# Side-chain replacements in a nanobody against an LprI-like domain

The target was the lysozyme inhibitor LprI-like N-terminal domain-containing protein.

Target sequence: MKKLMLALLVLFYGVAHAECKTGNVYSDIECFEKQLKTDKAKMNKIYNKLASNLDSEGKASLENSQKAWLDYRTKQCSGLMGYYGSQAMGAGSHLIILSCEADKTKERLNELKSLDL

Starting nanobody, numbered sequentially along the chain: QVQLVETGGGLVQPGGSLRLSCTASGFTSRDSKMNWVRQAPGKGLEWLSSILGDGSYTTYADSVKGRFTISRDNAKNTLYLQMNSLQPDDTAVYFCARGEAGSGDPDFDYWGQGTQVTVSS

Backbone model:
């Protein structure tokens, strides 16, 4: 169990670390925090652009989709990945949660951008 | 630098009304969805209402629907919350925030320092 949780932590960290790789846990946390803040701002902008071109039904559908996605990100990152991170040593749990949030937010940003024709 | 400043809180009797204001600076108001959230003593954050950047669409939590009205004046970079029929359970610090929220889960890139609303006889 300890070896499996360490292996999962390393694999997950390696995948999420592709864009914020320094080898220092605290520097990597800062990198993901900056990415997340930047991508949230971009997401807000694309969301409002999409909404401005939708009728009331479309606006309601976009709103419901966005709220569901936010709830999913919380449950997946803070919930599930937070649990796996709690089985890890030191600052690893915060980094795991934060990298999960950053990755999911980038993915969603790209999904929303794909709707902007 | 983005800045949000809430005003208009205070002490009000049950059944009373208040209007909160949130003045924004450092971004183009019409490009940003805005929200009101609150935090009651000893509780987590509760999302209350959202309004699209151009003001064309509003949503409300069930707990405030019919009593609270969100609005904005983009020429003044100001967001408003009209609160009617206030009850003691509405006592909280009220925040305005930029961005999107889940089902009550706050995930905003900026919010203000808040304004206290106290409903008490």
């Amino acid at each position: 169990m300890k070896k499996l949780m360490l292996a999962l932590l390393v694999l997950f960290y390696g995948v999420a670390h592709a864009e914020c790789k320094t080898g220092n846990v605290y520097s990597d946390i800062e990198c993901f925090e900056k990415q997340l803040k930047t991508d949230k701002a971009k997401m807000n902008k694309i969301y409002n652009k999409l909404a401005s071109n939708l009728d009331s039904e479309g606006k309601a559908s976009l709103e419901n989709s966005q709220k569901a996605w936010l709830d999913y990100r919380t449950k997946q990152c803070s919930g599930l990945m937070g649990y796996y991170g709690s089985q890890a040593m030191g600052a690893g749990s915060h980094l795991i949660i934060l990298s999960c949030e950053a990755d999911k937010t980038k993915e969603r940003l790209n999904e929303l951008k794909s709707l902007d024709l | 630098q983005v800045q949000l400043v809430e005003t208009g809180g205070g002490l009000v009797q049950p059944g009373g009304s208040l209007r909160l204001s949130c003045t924004a600076s450092g971004f183009t108001s019409r490009d940003s969805k805005m929200n009101w959230v609150r935090q009651a003593p000893g509780k987590g954050l509760e999302w209350l209402s959202s309004i699209l950047g151009d003001g064309s669409y509003t949503t409300y939590a069930d707990s405030v629907k019919g009593r609270f009205t969100i609005s904005r004046d983009n020429a003044k970079n100001t967001l408003y919350l009209q609160m009617n029929s206030l009850q003691p359970d509405d006592t909280a610090v009220y925040f305005c925030a930029r961005g999107e929220a889940g089902s009550g889960d706050p995930d905003f890139d900026y919010w203000g320092q808040g304004t206290q609303v106290t409903v008490s006889s």

All structures and binding effects described here were predicted by computation, and none was measured.

## CDR2 and CDR1 near target N48

The first candidate carried G53P in CDR2 of the binder, where glycine made a backbone hydrogen bond with target N48. The replacement was predicted to be deleterious, and no reliable bound arrangement emerged. Proline restricts the backbone and may have excluded a loop shape open to glycine. The starting design remained the current lead.

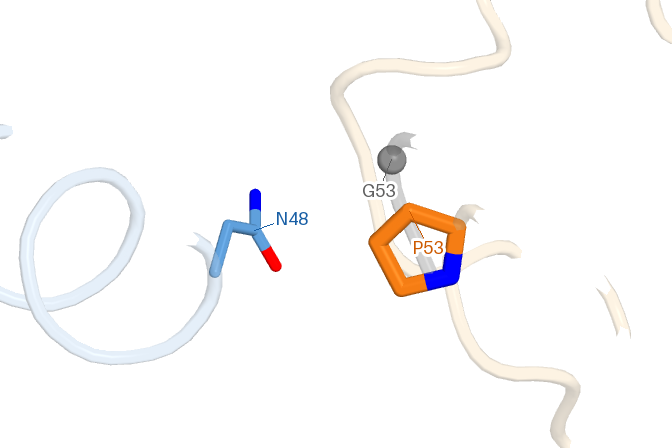
G53P beside target N48, with the old side chain in gray, the new one in orange and target residues in blue. Dashes in these pictures mark polar contacts in a single prediction; a bond that most other predictions lack is treated as absent in the text.

The neighboring binder residue, D54, only grazed target S52. Replacing it with asparagine, D54N, was predicted to be deleterious. The binder's placement became uncertain, and so slight a contact did not explain why removing the charge should matter.

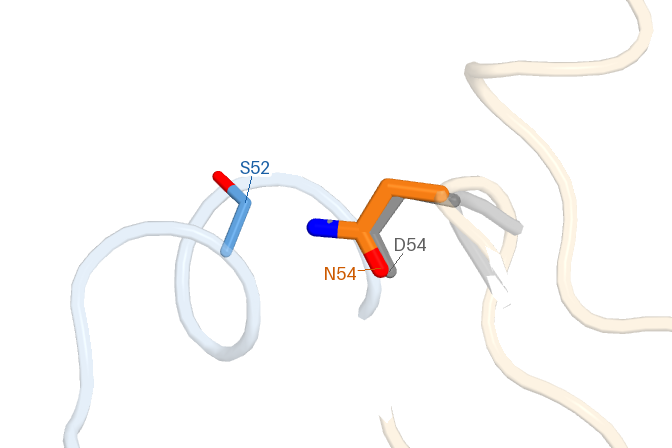
D54N shown with target S52.

In CDR1, D31F put an aromatic ring in place of an aspartate that shared a backbone hydrogen bond with target N48. The predicted effect was strongly deleterious, with no dependable model of the complex. A small acid probably suited this polar surface, near target K45, better than a bulky hydrophobe.

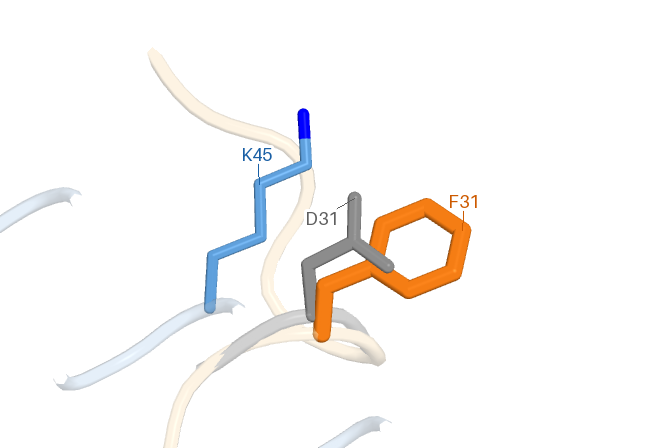
D31F superimposed on the earlier design's pose, with target K45.

## Contacts across the three loops

Binder G99, in CDR3, lay in light contact with target N44. The candidate bearing G99F was predicted to be deleterious and could not be placed with confidence. There may have been too little room for a ring, or the loop may have needed glycine's flexibility.

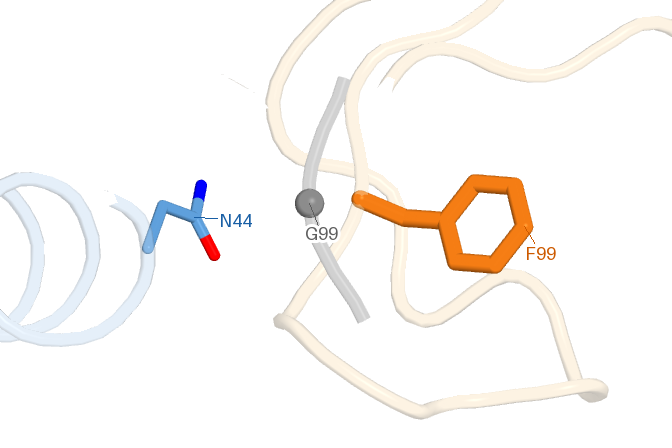
G99F shown with target N44.

Another candidate combined D31F with S103L and D109E in CDR3. Binder D31 had its backbone bond with target N48, binder S103 hydrogen-bonded to target D71, and binder D109 brushed target K37 and A41. Together the replacements were predicted to be strongly deleterious, leaving the complex unresolved. Leucine could not supply serine's hydroxyl, but D31F alone had fared similarly, so the other two could not be judged.

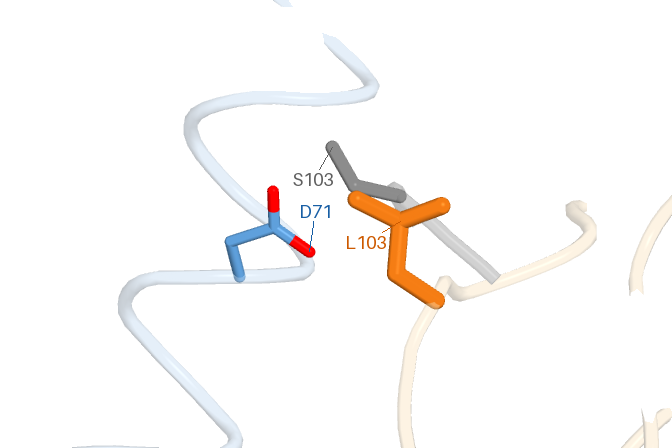
S103L laid onto the earlier design's pose, with target D71.

Y57V shortened a CDR2 side chain that rested against target K59 and A60. It was predicted to be deleterious. Although no trustworthy geometry was obtained, valine plausibly lacked the reach to cover the helix surface beneath the tyrosine ring.

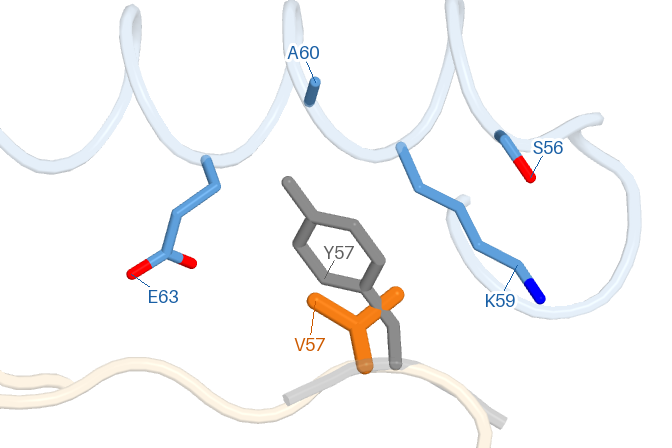
Y57V with target S56, K59, A60 and E63.

## CDR3 between target Y47 and L70

A101E introduced an acid where the binder's alanine lightly met target K67 and L70. This candidate was predicted to be deleterious, and its binding mode was unclear. Any attraction to the lysine may have been outweighed by crowding or by the nearby negative charge of target E63.

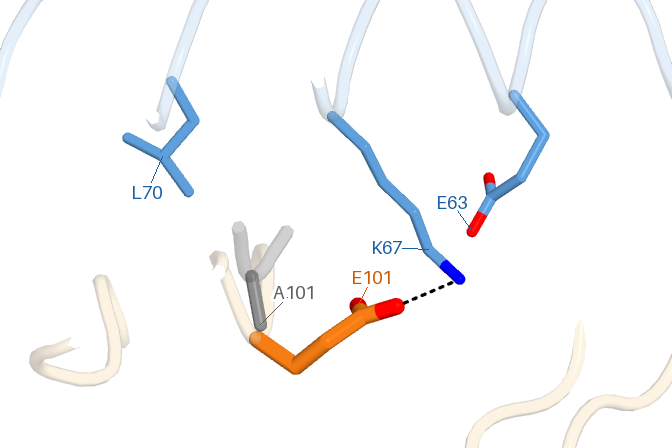
A101E with target E63, K67 and L70.

E100L exchanged an acid for a hydrocarbon side chain of similar size. The binder's glutamate had lain against target Y47, Q66 and L70, with its charge close to that of target E63. The replacement was predicted to be strongly beneficial, and this candidate became the current lead. Leucine nestled against target M43, N44, Y47 and Q66, while binder K33 lost its backbone hydrogen bond with target N48. The gain probably had two sources: relief of repulsion between the acids, and a better match to the methionine and tyrosine. A carboxylate pays heavily for shedding water at an interface, whereas a leucine benefits from burial.

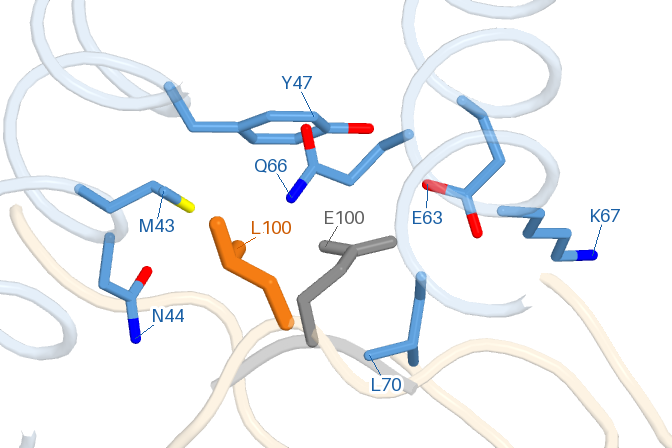
E100L with target M43, N44, Y47, E63, Q66, K67 and L70.

On this background, A101L enlarged a binder alanine that now only skimmed target L70. The prediction was a deleterious effect, even though leucine made fuller contact with target Q66 and L70. The contacts did not account for the loss, but the glutamate and leucine results together suggested a preference for a small residue.

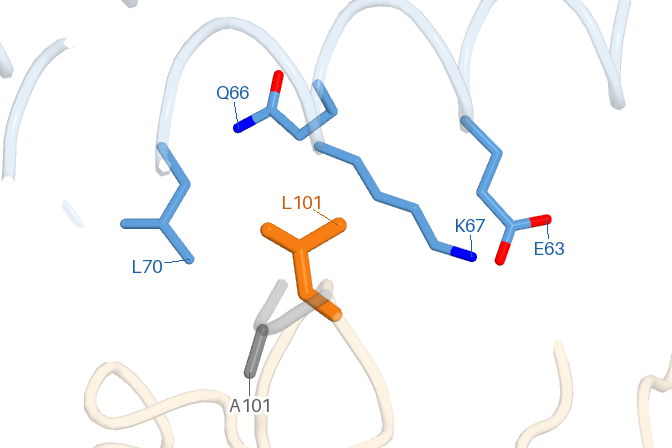
A101L with target E63, Q66, K67 and L70.

## Along the target helix bearing N44 and N48

G53T placed a branched side chain at the CDR2 glycine that hydrogen-bonded through its backbone to target N48. It was predicted to be strongly deleterious. Threonine leaned on that asparagine without the bond, and binder S56 gained a hydrogen bond to target K59. Meanwhile, binder D31 and L52 lost their packing against target K45 and Y47, respectively, and binder K33 lost a backbone bond with target N44. Accommodating a side chain here apparently disturbed both CDR1 and CDR2.

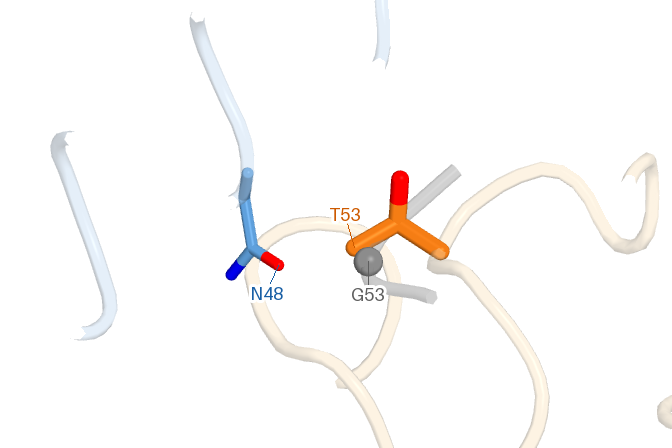
G53T shown with target N48.

In CDR3, G99Y substituted tyrosine for the glycine that grazed target N44. A strongly deleterious effect was predicted, without a well-defined complex. As with phenylalanine, the likely difficulty was excess bulk or lost backbone freedom, which an added hydroxyl would not remedy.

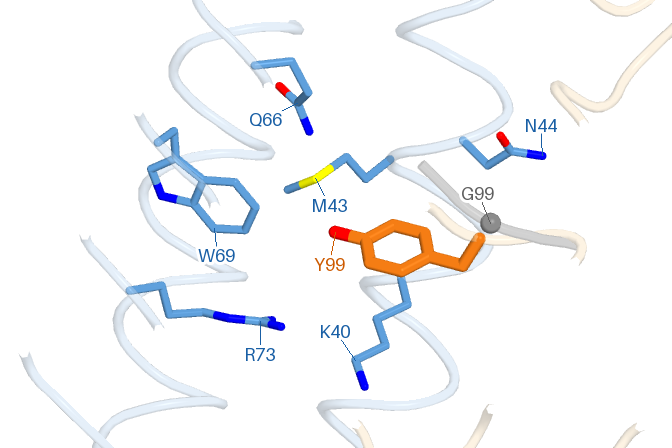
G99Y with target K40, M43, N44, Q66, W69 and R73.

D31F, L52S and A101D altered all three loops at once. In the current lead, D31 contacted target K45 and N48, L52 lay across target Y47, A51 and K59, and A101 brushed target L70. The combination was predicted to be strongly deleterious and gave no settled orientation. Serine presumably sacrificed leucine's nonpolar packing, although its share could not be separated from those of the added ring and acid.

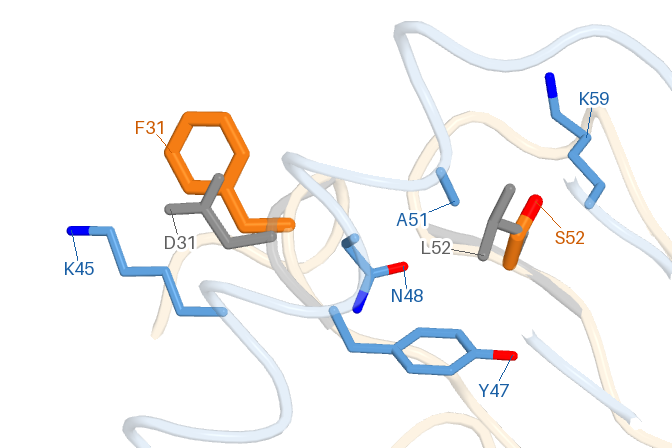
D31F and L52S overlaid on the earlier design's pose, with target K45, Y47, N48, A51 and K59.

The next candidate joined D31R, at the binder position touching target K45 and N48, with G99A and D109N. Binder G99 had marginal contact with target N44, as did binder D109 with target K37 and A41. This set was predicted to be strongly deleterious, and its contacts could not be assigned reliably. Arginine may have been repelled by target K45, but either CDR3 replacement could also have contributed.

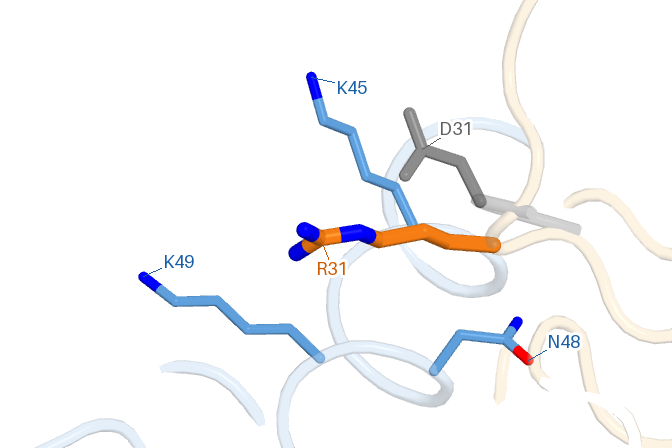
D31R superimposed on the earlier design's pose, with target K45, N48 and K49.

## Around target E63 and K67

G102T added a side chain to a CDR3 glycine that just reached target K67 and L70. The replacement was predicted to be beneficial and joined E100L in the current lead. Threonine sat against target E63 and K67. Its compact, partly polar side chain probably filled unused space while remaining compatible with charged neighbors.

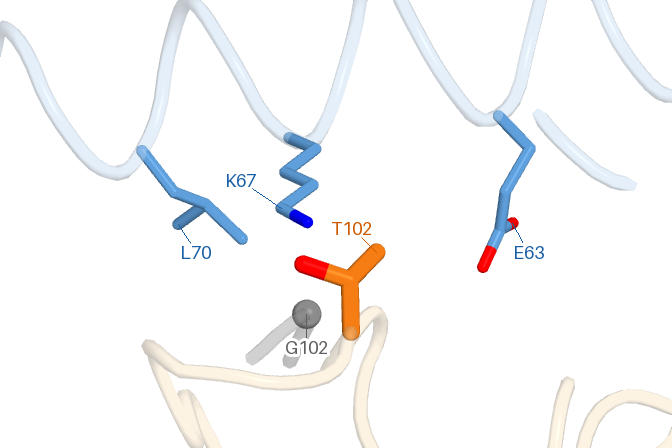
G102T with target E63, K67 and L70.

K33T in CDR1 was then combined with L100I and P106D in CDR3. Binder K33 had a backbone hydrogen bond with target N44 and a salt bridge with target E63. Binder L100 touched target M43, N44, Y47 and Q66, whereas binder P106 had no persistent partner. The candidate was predicted to be beneficial, and all three replacements passed into the current lead.

Binder T33 gave up the salt bridge but kept the backbone bond and added a hydrogen bond to target N48. Binder I100 retained leucine's contacts except target Q66, and binder D106 formed a backbone hydrogen bond with target R73. Elsewhere, binder Y57 gained a hydrogen bond to target E63, and binder F108 a backbone bond with target K40. The wider polar network may have outweighed the lost salt bridge, though no single replacement could be credited.

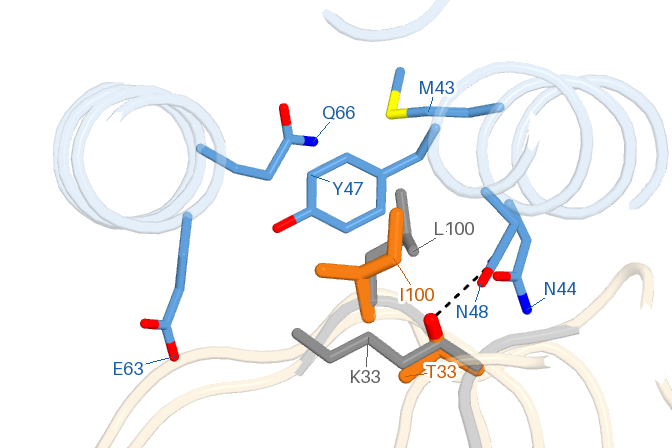
L100I and K33T with target M43, N44, Y47, N48, E63 and Q66.

Y57M replaced the CDR2 tyrosine that covered target K59 and A60 and now hydrogen-bonded to target E63. Its predicted effect was essentially neutral, and the current lead kept tyrosine. Methionine lay against target K59 and E63, while binder I100 traded contact with target M43 for target Q66. Unlike valine, a long, flexible side chain seemed able to stand in for the ring.

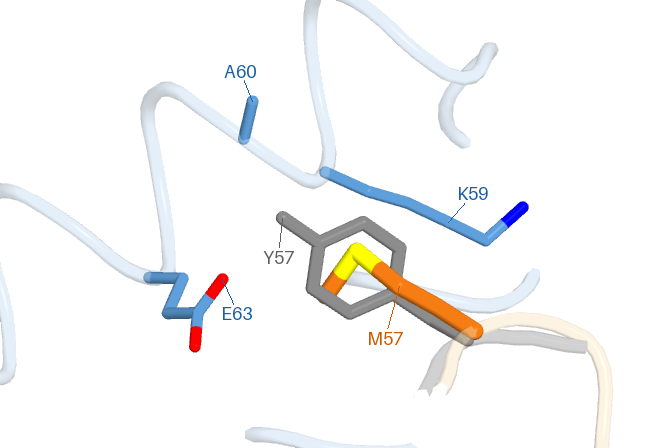
Y57M with target K59, A60 and E63.

T33K, I100E and T102G restored three starting residues. Binder T33 had bonded to target N44 and N48, binder I100 had rested on target M43, N44 and Y47, and binder T102 had met target K67. The reversal was predicted to be strongly deleterious, with no convincing bound structure. Returning an acid to the vicinity of target E63 was a likely contributor, given the earlier effect of E100L alone.

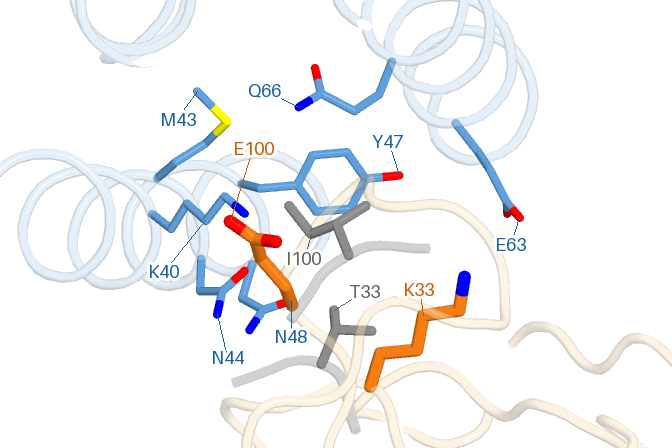
I100E and T33K with target K40, M43, N44, Y47, N48, E63 and Q66.

## Loop residues beside target N44

At the base of CDR3, R98N shortened an arginine that made only glancing contact with target A41 and N44. It was predicted to be strongly deleterious. Asparagine still grazed target N44, to which binder S32 gained a hydrogen bond, and binder I100 picked up target Q66. Binder D31 lost its packing on target K45, while binder D105 lost both its contact with target L70 and its proximity to the like-charged target D71. These mixed changes did not explain so large an effect; the arginine may have supported the shape of the loops.

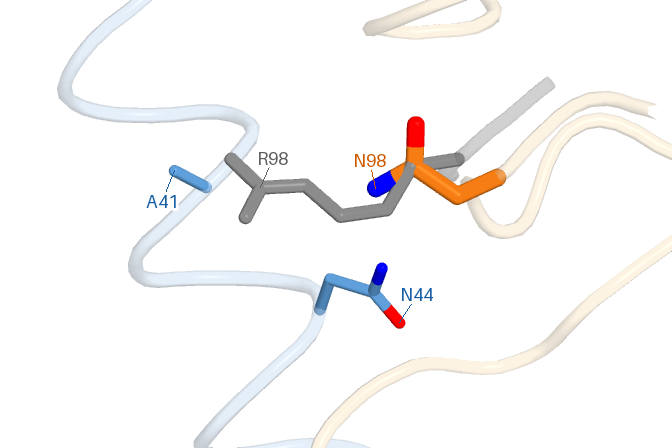
R98N with target A41 and N44.

S32D, L52T and I100T placed a polar replacement in each loop. Binder S32 had skimmed target N44 and N48, while binder L52 and I100 both pressed on target Y47 and its surroundings. The outcome was predicted to be strongly deleterious, and the binder's position was left in doubt. The threonines probably covered less nonpolar surface, although the new acid could also have been responsible.

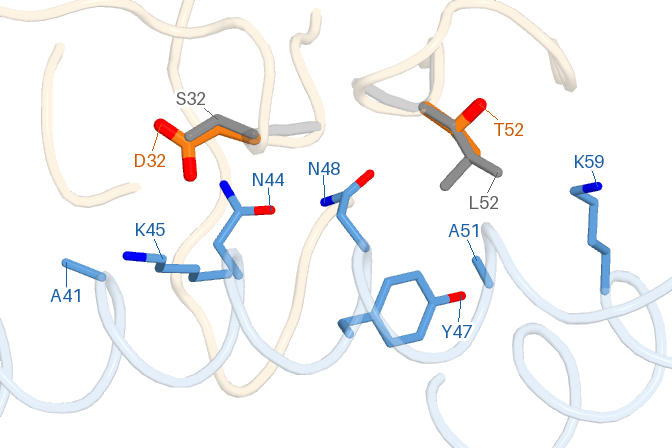
L52T and S32D laid onto the earlier design's pose, with target A41, N44, K45, Y47, N48, A51 and K59.

## The whole interface

The best design overall carried K33T, E100I, G102T and P106D relative to the start. Together these were predicted to be strongly beneficial, and the interface was modelled with confidence.

Final nanobody: QVQLVETGGGLVQPGGSLRLSCTASGFTSRDSTMNWVRQAPGKGLEWLSSILGDGSYTTYADSVKGRFTISRDNAKNTLYLQMNSLQPDDTAVYFCARGIATSGDDDFDYWGQGTQVTVSS

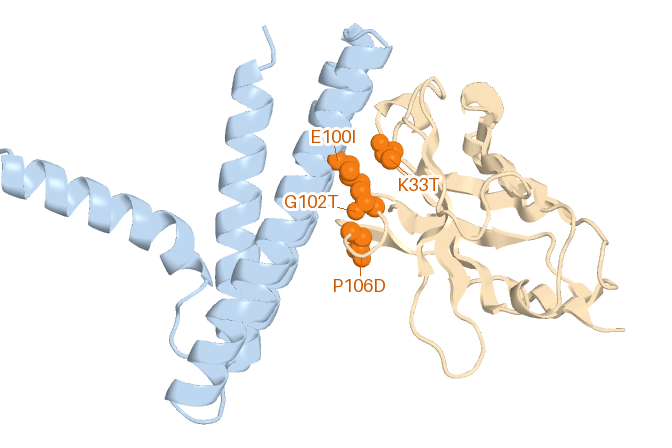
The final complex, with the target in pale blue, the binder in pale orange and side chains that differ from the start as orange spheres.

The predictions favored a nonpolar center surrounded by polar contacts. The clearest preference was for leucine or isoleucine at binder position 100, against target M43 and Y47. Binder L52 covered the same tyrosine, though it was never varied alone. Binder position 57 suited a long side chain, tyrosine or methionine, over target K59, and position 102 suited threonine beside target K67.

Around this center, the favored binder used T33 and G53 to hydrogen-bond to target N48 and placed D31 against target K45. Its CDR3 residues D105 to Y110 engaged target K37, K40, L70, R73 and T74, including a salt bridge from binder D107 to target R73, although none of that stretch was tested singly.

The predictions argued for keeping the binder's G53, G99 and small A101, along with D54 and R98 despite their sparse contacts. They argued against an acid at binder position 100, a short side chain such as valine at 57, and added bulk at 31, 53, 99 or 101.